Engineer: The starting design is a nanobody against a toxin from Sphingomonadaceae, possibly one domain of it.

The nanobody is: QVQLVESGGGLVQPGGSLRLSCAASGFLLDGDVINWVRQPPGKGLEWVSGILWKGFFTTYADSVEGRFTIIRDNDKKMVYLQMTSLKTEDTAVYYCAKDEYDYDLDLSGPKFSVSEGQGTQVTVSS

The target is: MPKIRLTVAARQDLIAIQDHGLEYFGLEAVRVHMQGFERIFALLRTHPAAGEARPDYGDGIRAFSHRPHRVLYHVGEQTILILRILHSAMDAPSALGRRP

Computed backbone of the complex, before any changes:
Amino acid sequence: MPKIRLTVAARQDLIAIQDHGLEYFGLEAVRVHMQGFERIFALLRTHPAAGEARPDYGDGIRAFSHRPHRVLYHVGEQTILILRILHSAMDAPSALGRRP
Amino acid sequence: QVQLVESGGGLVQPGGSLRLSCAASGFLLDGDVINWVRQPPGKGLEWVSGILWKGFFTTYADSVEGRFTIIRDNDKKMVYLQMTSLKTEDTAVYYCAKDEYDYDLDLSGPKFSVSEGQGTQVTVSS
Repeated sequence: MPKIRLTVAARQDLIAIQDHGLEYFGLEAVRVHMQGFERIFALLRTHPAAGEARPDYGDGIRAFSHRPHRVLYHVGEQTILILRILHSAMDAPSALGRRP
Repeated sequence: QVQLVESGGGLVQPGGSLRLSCAASGFLLDGDVINWVRQPPGKGLEWVSGILWKGFFTTYADSVEGRFTIIRDNDKKMVYLQMTSLKTEDTAVYYCAKDEYDYDLDLSGPKFSVSEGQGTQVTVSS
């Protein structure tokens, strides 16, 4: 089974999501939302192709929704690499370094 | 196993430019990300930038975005950090490091395996 890894950027995205959620929505809502990410990562470990293919973001890039966010990830041979976790309004190509 | 060796640091005035080099020996996989991290005087490690070893993915800390560019040359097994518009707060020892954060849900802080090398000193001073 492939390993799930988060980039430093993706880890920082999660921390920012957690911090924002605590400030505006409270502990219980944040706990539920963060548990949703955990379930998604577990799902991707067994079903790497569960997210929508996004070749417009780059080869091998897929997206999995967890509203209002989306998980952008890359499927490698031995690793599922979580690249970014973005709010749906954010420009994914810019966040992935495809555009300046 | 991969080993990463930094070079290219030096003394530079504010507004100046420098290019750091990271030489890799050993094997890097398609899913590997190489990062630049820095340690300012008397402070802990601060992440600067990361690049996917094979594929298109780069990221930058907010403090350096627009000023620093991370570059990869897979044939030469090199990663570079092109720094411009340098500021005194960029003064630090710079290291290159491979991501070692595994999925364990501990979000208490970043996890790096910093090179056993000396790093490379960048000093920005007037």

How does the nanobody sit?

Analyst: It has no reliable placement on the target. All structures and outcomes here are computed predictions, not measurements. Numbering runs sequentially along each chain, without an antibody scheme.

Engineer: What does N35I/D102W do?

Analyst: With the start unplaced, neither Asn35 nor Asp102 has assignable contacts. The pair is predicted to be damaging. This variant also lacks a dependable pose, so contacts offer no explanation, and the start remains the running best.

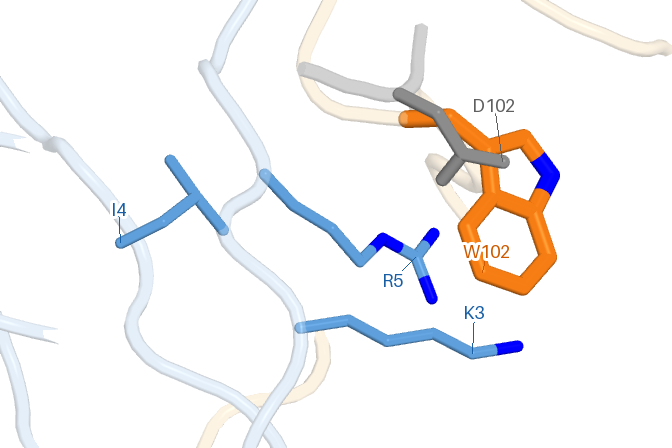
D102W near target Lys3, Ile4 and Arg5, with the old side chain gray, the new one orange and target residues blue. In every panel, a dashed line is a polar contact in that particular model; the description keeps to bonds found in a majority of the models.

Engineer: And G31E?

Analyst: Gly31 likewise has no known partner. Predicted affinity increases, making this the running best. Glu31 rests against target Gly76 and hydrogen-bonds to the backbone of Gln78. A polar side chain may give the binder a foothold on this loop that glycine cannot.

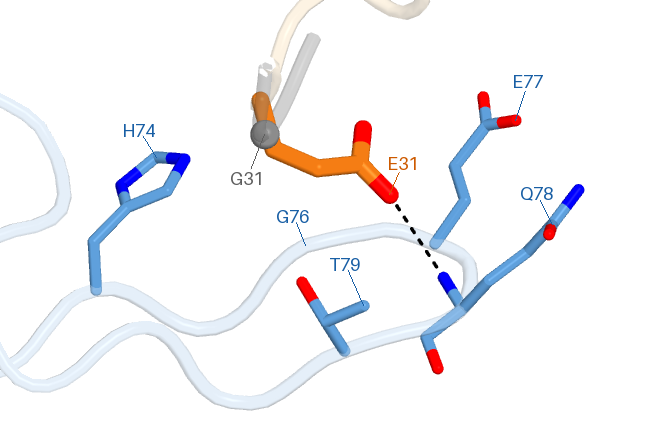
G31E beside target Gly76, Glu77 and Gln78.

Engineer: What about E31N at that position?

Analyst: It replaces the glutamate touching target Gly76 and Gln78. The change is predicted to be tolerated, with no real gain, so Glu31 stays. Asn31 hydrogen-bonds to the backbone of target Thr79, suggesting that the negative charge is dispensable.

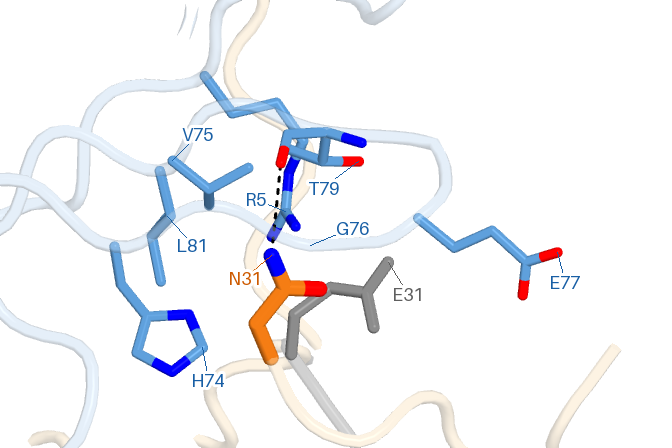
E31N among target His74, Gly76, Glu77 and Thr79.

Engineer: How does E31K compare?

Analyst: The same loop contacts are at stake. Predicted affinity decreases sharply, and the binder can no longer be placed with confidence. Since neutral asparagine is accepted, the positive charge may be the problem, perhaps through repulsion from nearby target Arg5.

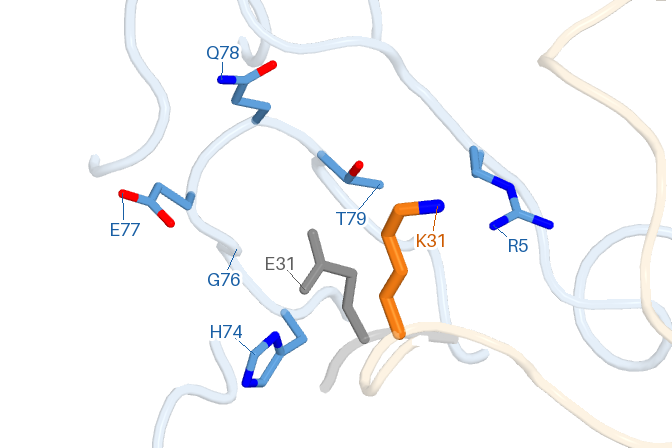
E31K with target Arg5, His74, Gly76 and Gln78.

Engineer: What happens with F57R?

Analyst: Phe57 lies against target Thr7, Leu83, Arg84 and Leu96. The predicted effect is negative, and the pose becomes uncertain. Arginine probably suits this patch poorly, bringing a positive charge among leucines and beside another arginine.

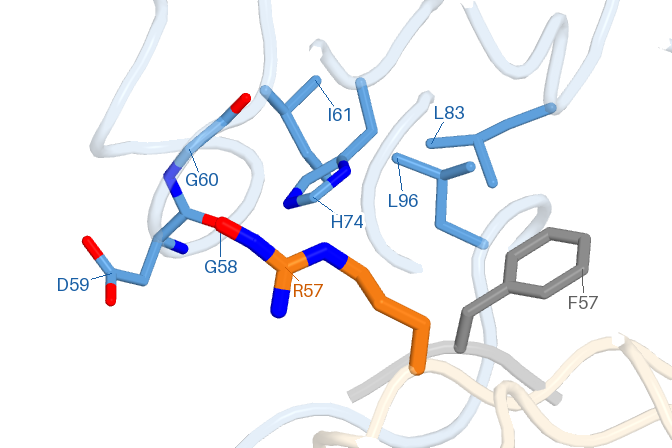
F57R near target Ile61, Leu83 and Leu96.

Engineer: And L105G/F112L together?

Analyst: Leu105 contacts target Met34 and Glu38, while Phe112 contacts target Val8. The pair is predicted to be advantageous and joins the running best. Gly105 only grazes Glu38, and Leu112 still meets Val8.

Elsewhere, binder Trp47 gains packing with target Ala9, binder Thr59 a hydrogen bond to target Arg84, and binder Tyr101 a backbone pairing with target Leu6. Losses include binder Glu31's bond to target Gln78. Smaller side chains may let the nanobody settle differently, but neither change can be credited alone.

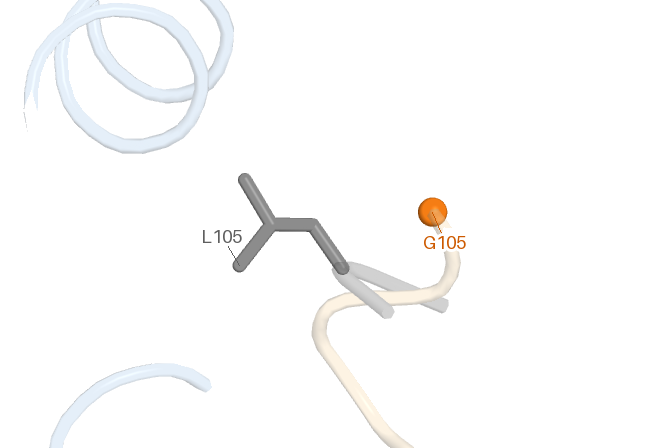
L105G, with the old binder laid onto the new pose and no target residue close enough to draw.

Engineer: What does S108L do?

Analyst: Ser108 just brushes target Arg11. Predicted affinity increases, and the change is carried forward. Leu108 nestles against target Leu14 and Ile15, and binder Leu107 gains contact with target Phe37. Leucine likely covers a hydrophobic helix surface that small, polar serine leaves open.

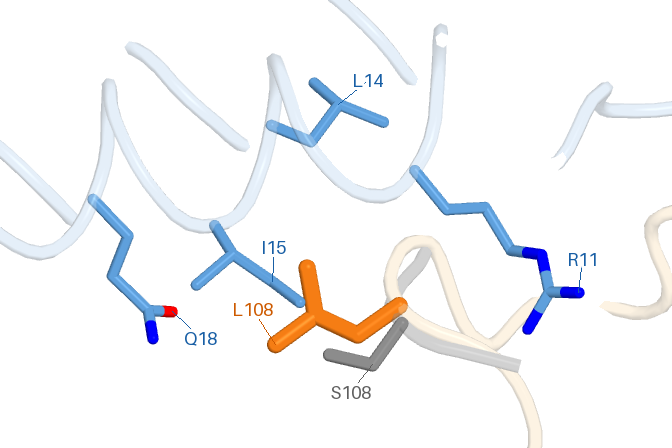
S108L beside target Arg11, Leu14, Ile15 and Gln18.

Engineer: How about D99W?

Analyst: Asp99 touches target Thr7 and hydrogen-bonds to the backbone of Val8. This change is predicted to be damaging. Trp99 leans on Val8 without that bond, and binder Asp32 loses its salt bridge to target Arg5. New packing elsewhere apparently cannot replace these polar links.

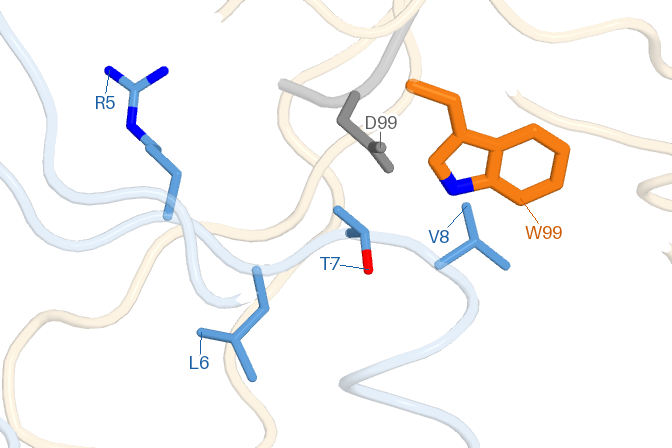
D99W with target Arg5, Leu6, Thr7 and Val8.

Engineer: And D106N?

Analyst: Asp106 makes only glancing contact with target Leu6. The predicted effect is strongly negative. Asn106 has no consistent target partner, and binder Thr58 loses its backbone pairing with target Gly97. The contacts do not explain so large a drop.

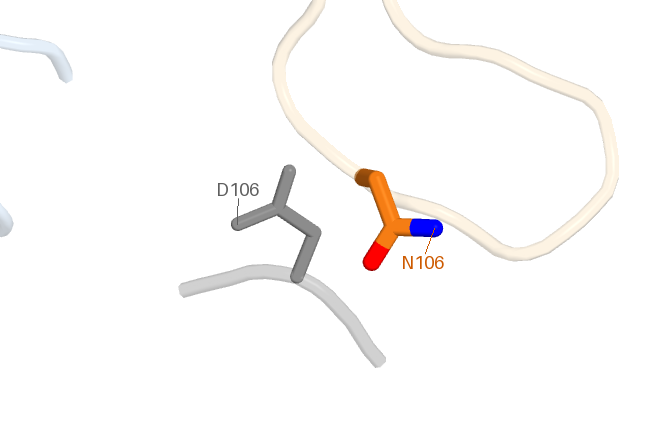
D106N, with the old binder overlaid on the new pose and no target residue near enough to show.

Engineer: What comes of D102Y?

Analyst: Asp102 sits against target Lys3 and forms a salt bridge with Arg5. Predicted affinity decreases. Tyr102 touches both residues but cannot pair with their charges, and binder Asp32 also loses its bridge to Arg5. This basic strand seems to prefer an acidic partner.

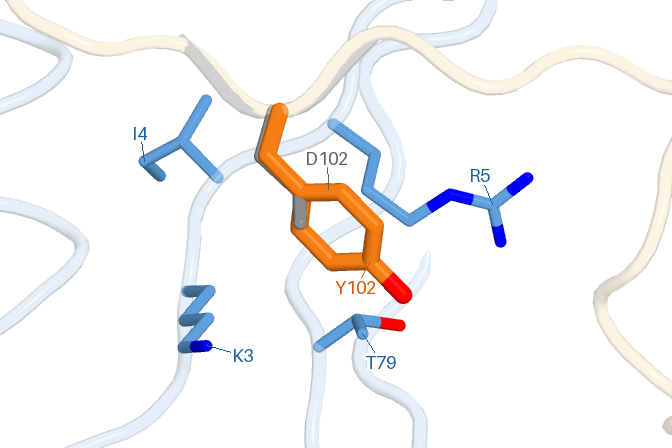
D102Y near target Lys3, Ile4, Arg5 and Thr79.

Engineer: What about E31S?

Analyst: In the running best, Glu31 now only skims target His74, Gly76 through Thr79, and Leu81. Predicted affinity is essentially unchanged, so Glu31 is kept. Ser31 rests on target Thr79, consistent with a position that accepts neutral polar side chains.

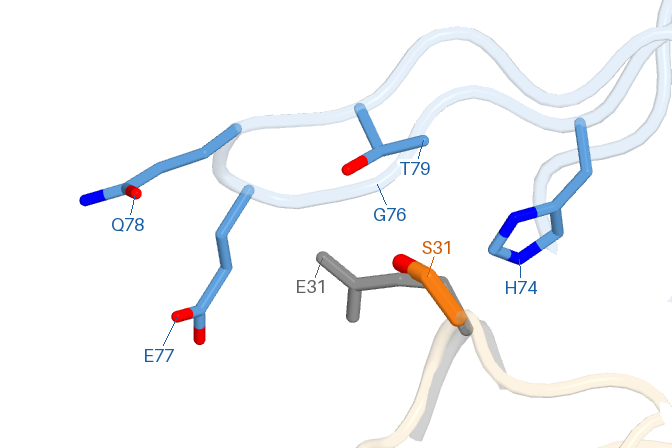
E31S beside target Gly76, Glu77, Gln78 and Thr79.

Engineer: How does F56I/L107F fare?

Analyst: Phe56 touches target Pro100, and Leu107 sits among target Leu14, Met34, Phe37, Glu38 and Phe41. The pair is predicted to be damaging. Ile56 meets target Arg98 instead, while Phe107 keeps the same neighbours. Binder Thr58 and Thr59 lose their hydrogen bonds to target Gly97 and Arg84, respectively. The altered shapes may shift the fit, though either change could be responsible.

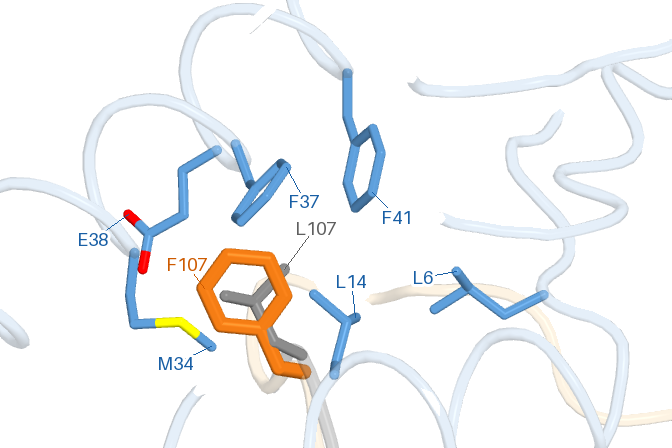
L107F among target Leu14, Met34, Phe37, Glu38 and Phe41.

Engineer: And D102A?

Analyst: This replaces the aspartate that touches target Lys3 and bridges to Arg5. The predicted effect is negative. Ala102 scarcely reaches target Ile4 and Arg5. With both small and large neutral replacements falling short, the missing charge is the likely common cause.

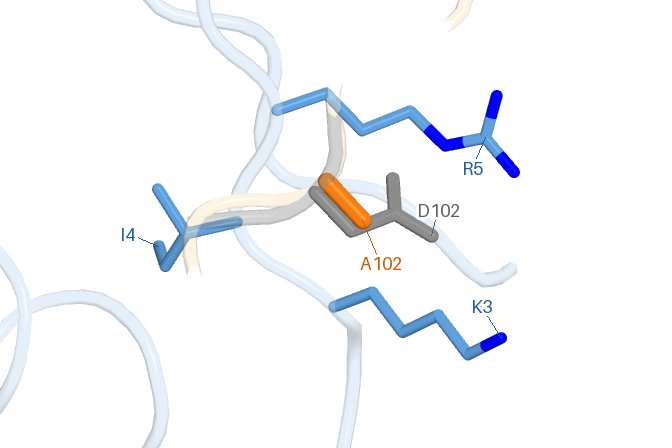
D102A with target Lys3, Ile4 and Arg5.

Engineer: What does L108I do?

Analyst: Leu108 covers target Leu14 and Ile15. Predicted affinity decreases steeply, leaving no trustworthy pose. Isoleucine is similarly hydrophobic but branches closer to the backbone, which might distort the binder's loop. There are no reliable contacts to confirm that.

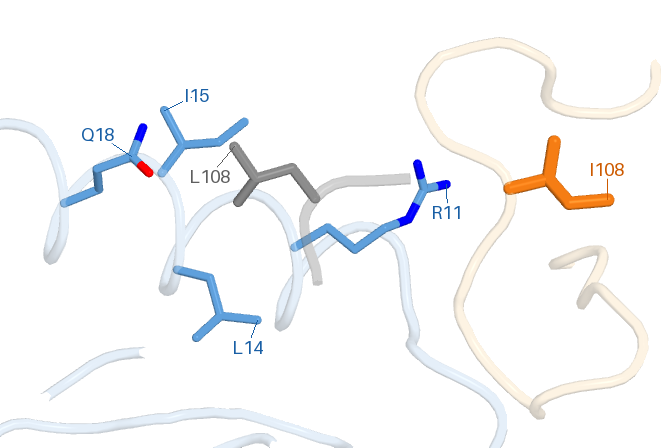
L108I near target Leu14 and Ile15, with the variant laid onto the earlier design's pose.

Engineer: How about F57L?

Analyst: Phe57 now contacts target Ile61, Leu83 and Leu96. The change is predicted to be damaging. Leu57 keeps the leucines but misses Ile61, and binder Thr59 loses its hydrogen bond to target Arg84. Taken with F57R, this suggests that the patch favors the ring's reach as well as its hydrophobicity.

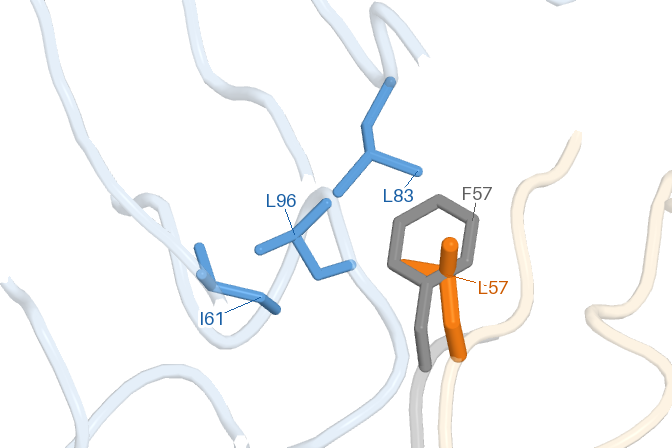
F57L beside target Ile61, Leu83 and Leu96.

Engineer: And P110I?

Analyst: The backbone of Pro110 hydrogen-bonds to target Arg11. The predicted effect is positive, and this variant becomes the running best. Ile110 lies across target Arg11, Leu14 and Ile15, while binder Asn35 and Val37 gain contact with target Val8. Binder Asp32 loses its bridge to target Arg5, and binder Leu107 loses some packing. Better coverage of the helix plausibly outweighs those losses.

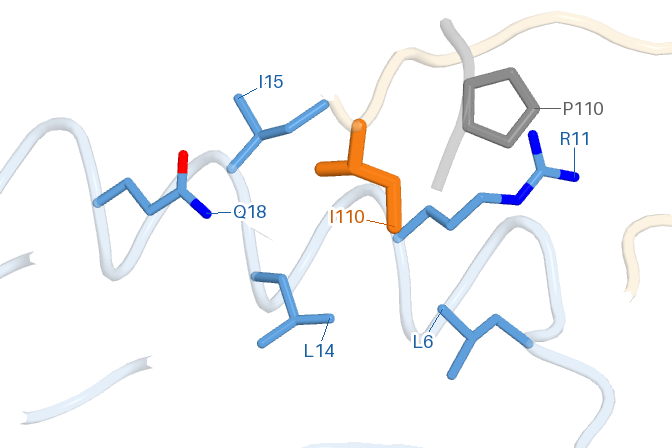
P110I near target Arg11, Leu14 and Ile15, with the old binder laid onto the new pose.

Engineer: What happens with T59L/G105D?

Analyst: Thr59 both packs against and hydrogen-bonds to target Arg84, while Gly105 lightly touches target Glu38. The pair is predicted to be severely damaging. Leu59 contacts target Leu96 instead, and binder Trp47 also loses contact with Arg84. Asp105 still only grazes Glu38. The lost hydrogen bond and repulsion between the acids are both possible causes, and this variant cannot separate them.

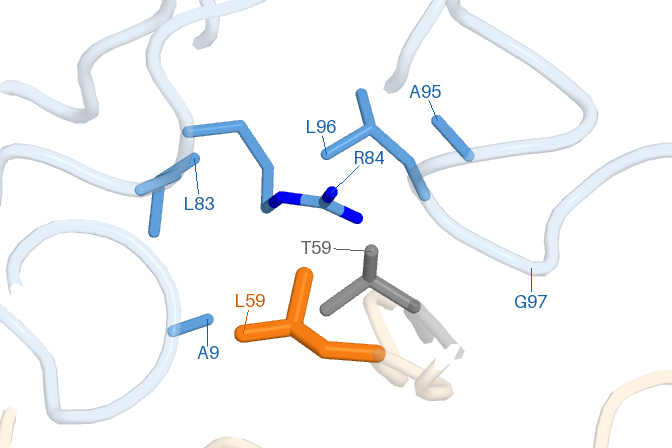
T59L among target Ala9, Leu83, Arg84 and Leu96.

Engineer: Which design is best overall?

Analyst: The one carrying G31E/L105G/S108L/P110I/F112L. Its predicted affinity is far above the start's, and its interface is modelled with confidence.

Its sequence is: QVQLVESGGGLVQPGGSLRLSCAASGFLLDEDVINWVRQPPGKGLEWVSGILWKGFFTTYADSVEGRFTIIRDNDKKMVYLQMTSLKTEDTAVYYCAKDEYDYDGDLLGIKLSVSEGQGTQVTVSS

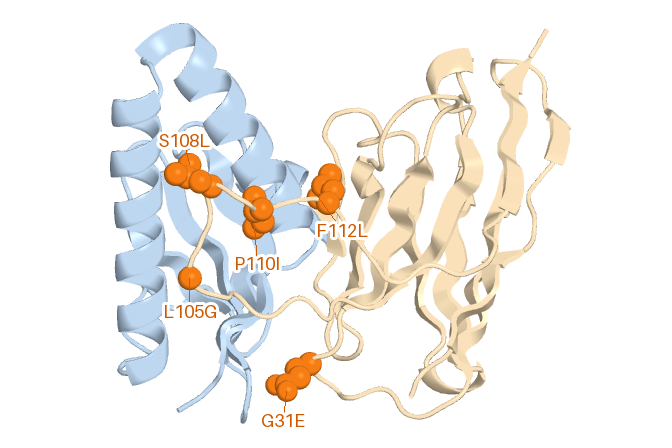
The whole final complex, with the target pale blue, the binder pale orange and side chains that differ from the start as orange spheres.

Engineer: What does this target want from a binder?

Analyst: The predictions favor polar matching near the target's N-terminus. Binder Tyr101 and Tyr103 pair backbone to backbone with target Leu6 and Ile4, while binder Asp99 and Asp102 form salt bridges with target Arg11 and Arg5.

On the helices, they favor aliphatic side chains of the right shape. Binder Ile110 and Leu112 together cover target Val8, Arg11, Leu14 and Ile15. In the final pose, binder Leu107 meets target Met34, Glu38 and Phe41, and binder Leu108 has shifted to target Arg31 and Met34. Glycine at binder position 105 is supported only alongside Leu112.

On the other strands, they favor an aromatic ring at binder position 57, against target Ile61, Leu72 and Leu83, and probably a hydrogen-bonding residue at binder position 59 for target Arg84. Binder position 31 accepts glutamate, asparagine or serine.

In the binder, the predictions argue against positive charge at 31 or 57, leucine at 57, tryptophan at 99, neutral residues at 102 and isoleucine at 108. They also favor keeping Asp106 over asparagine, even though it ends up near the like charge of target Glu38.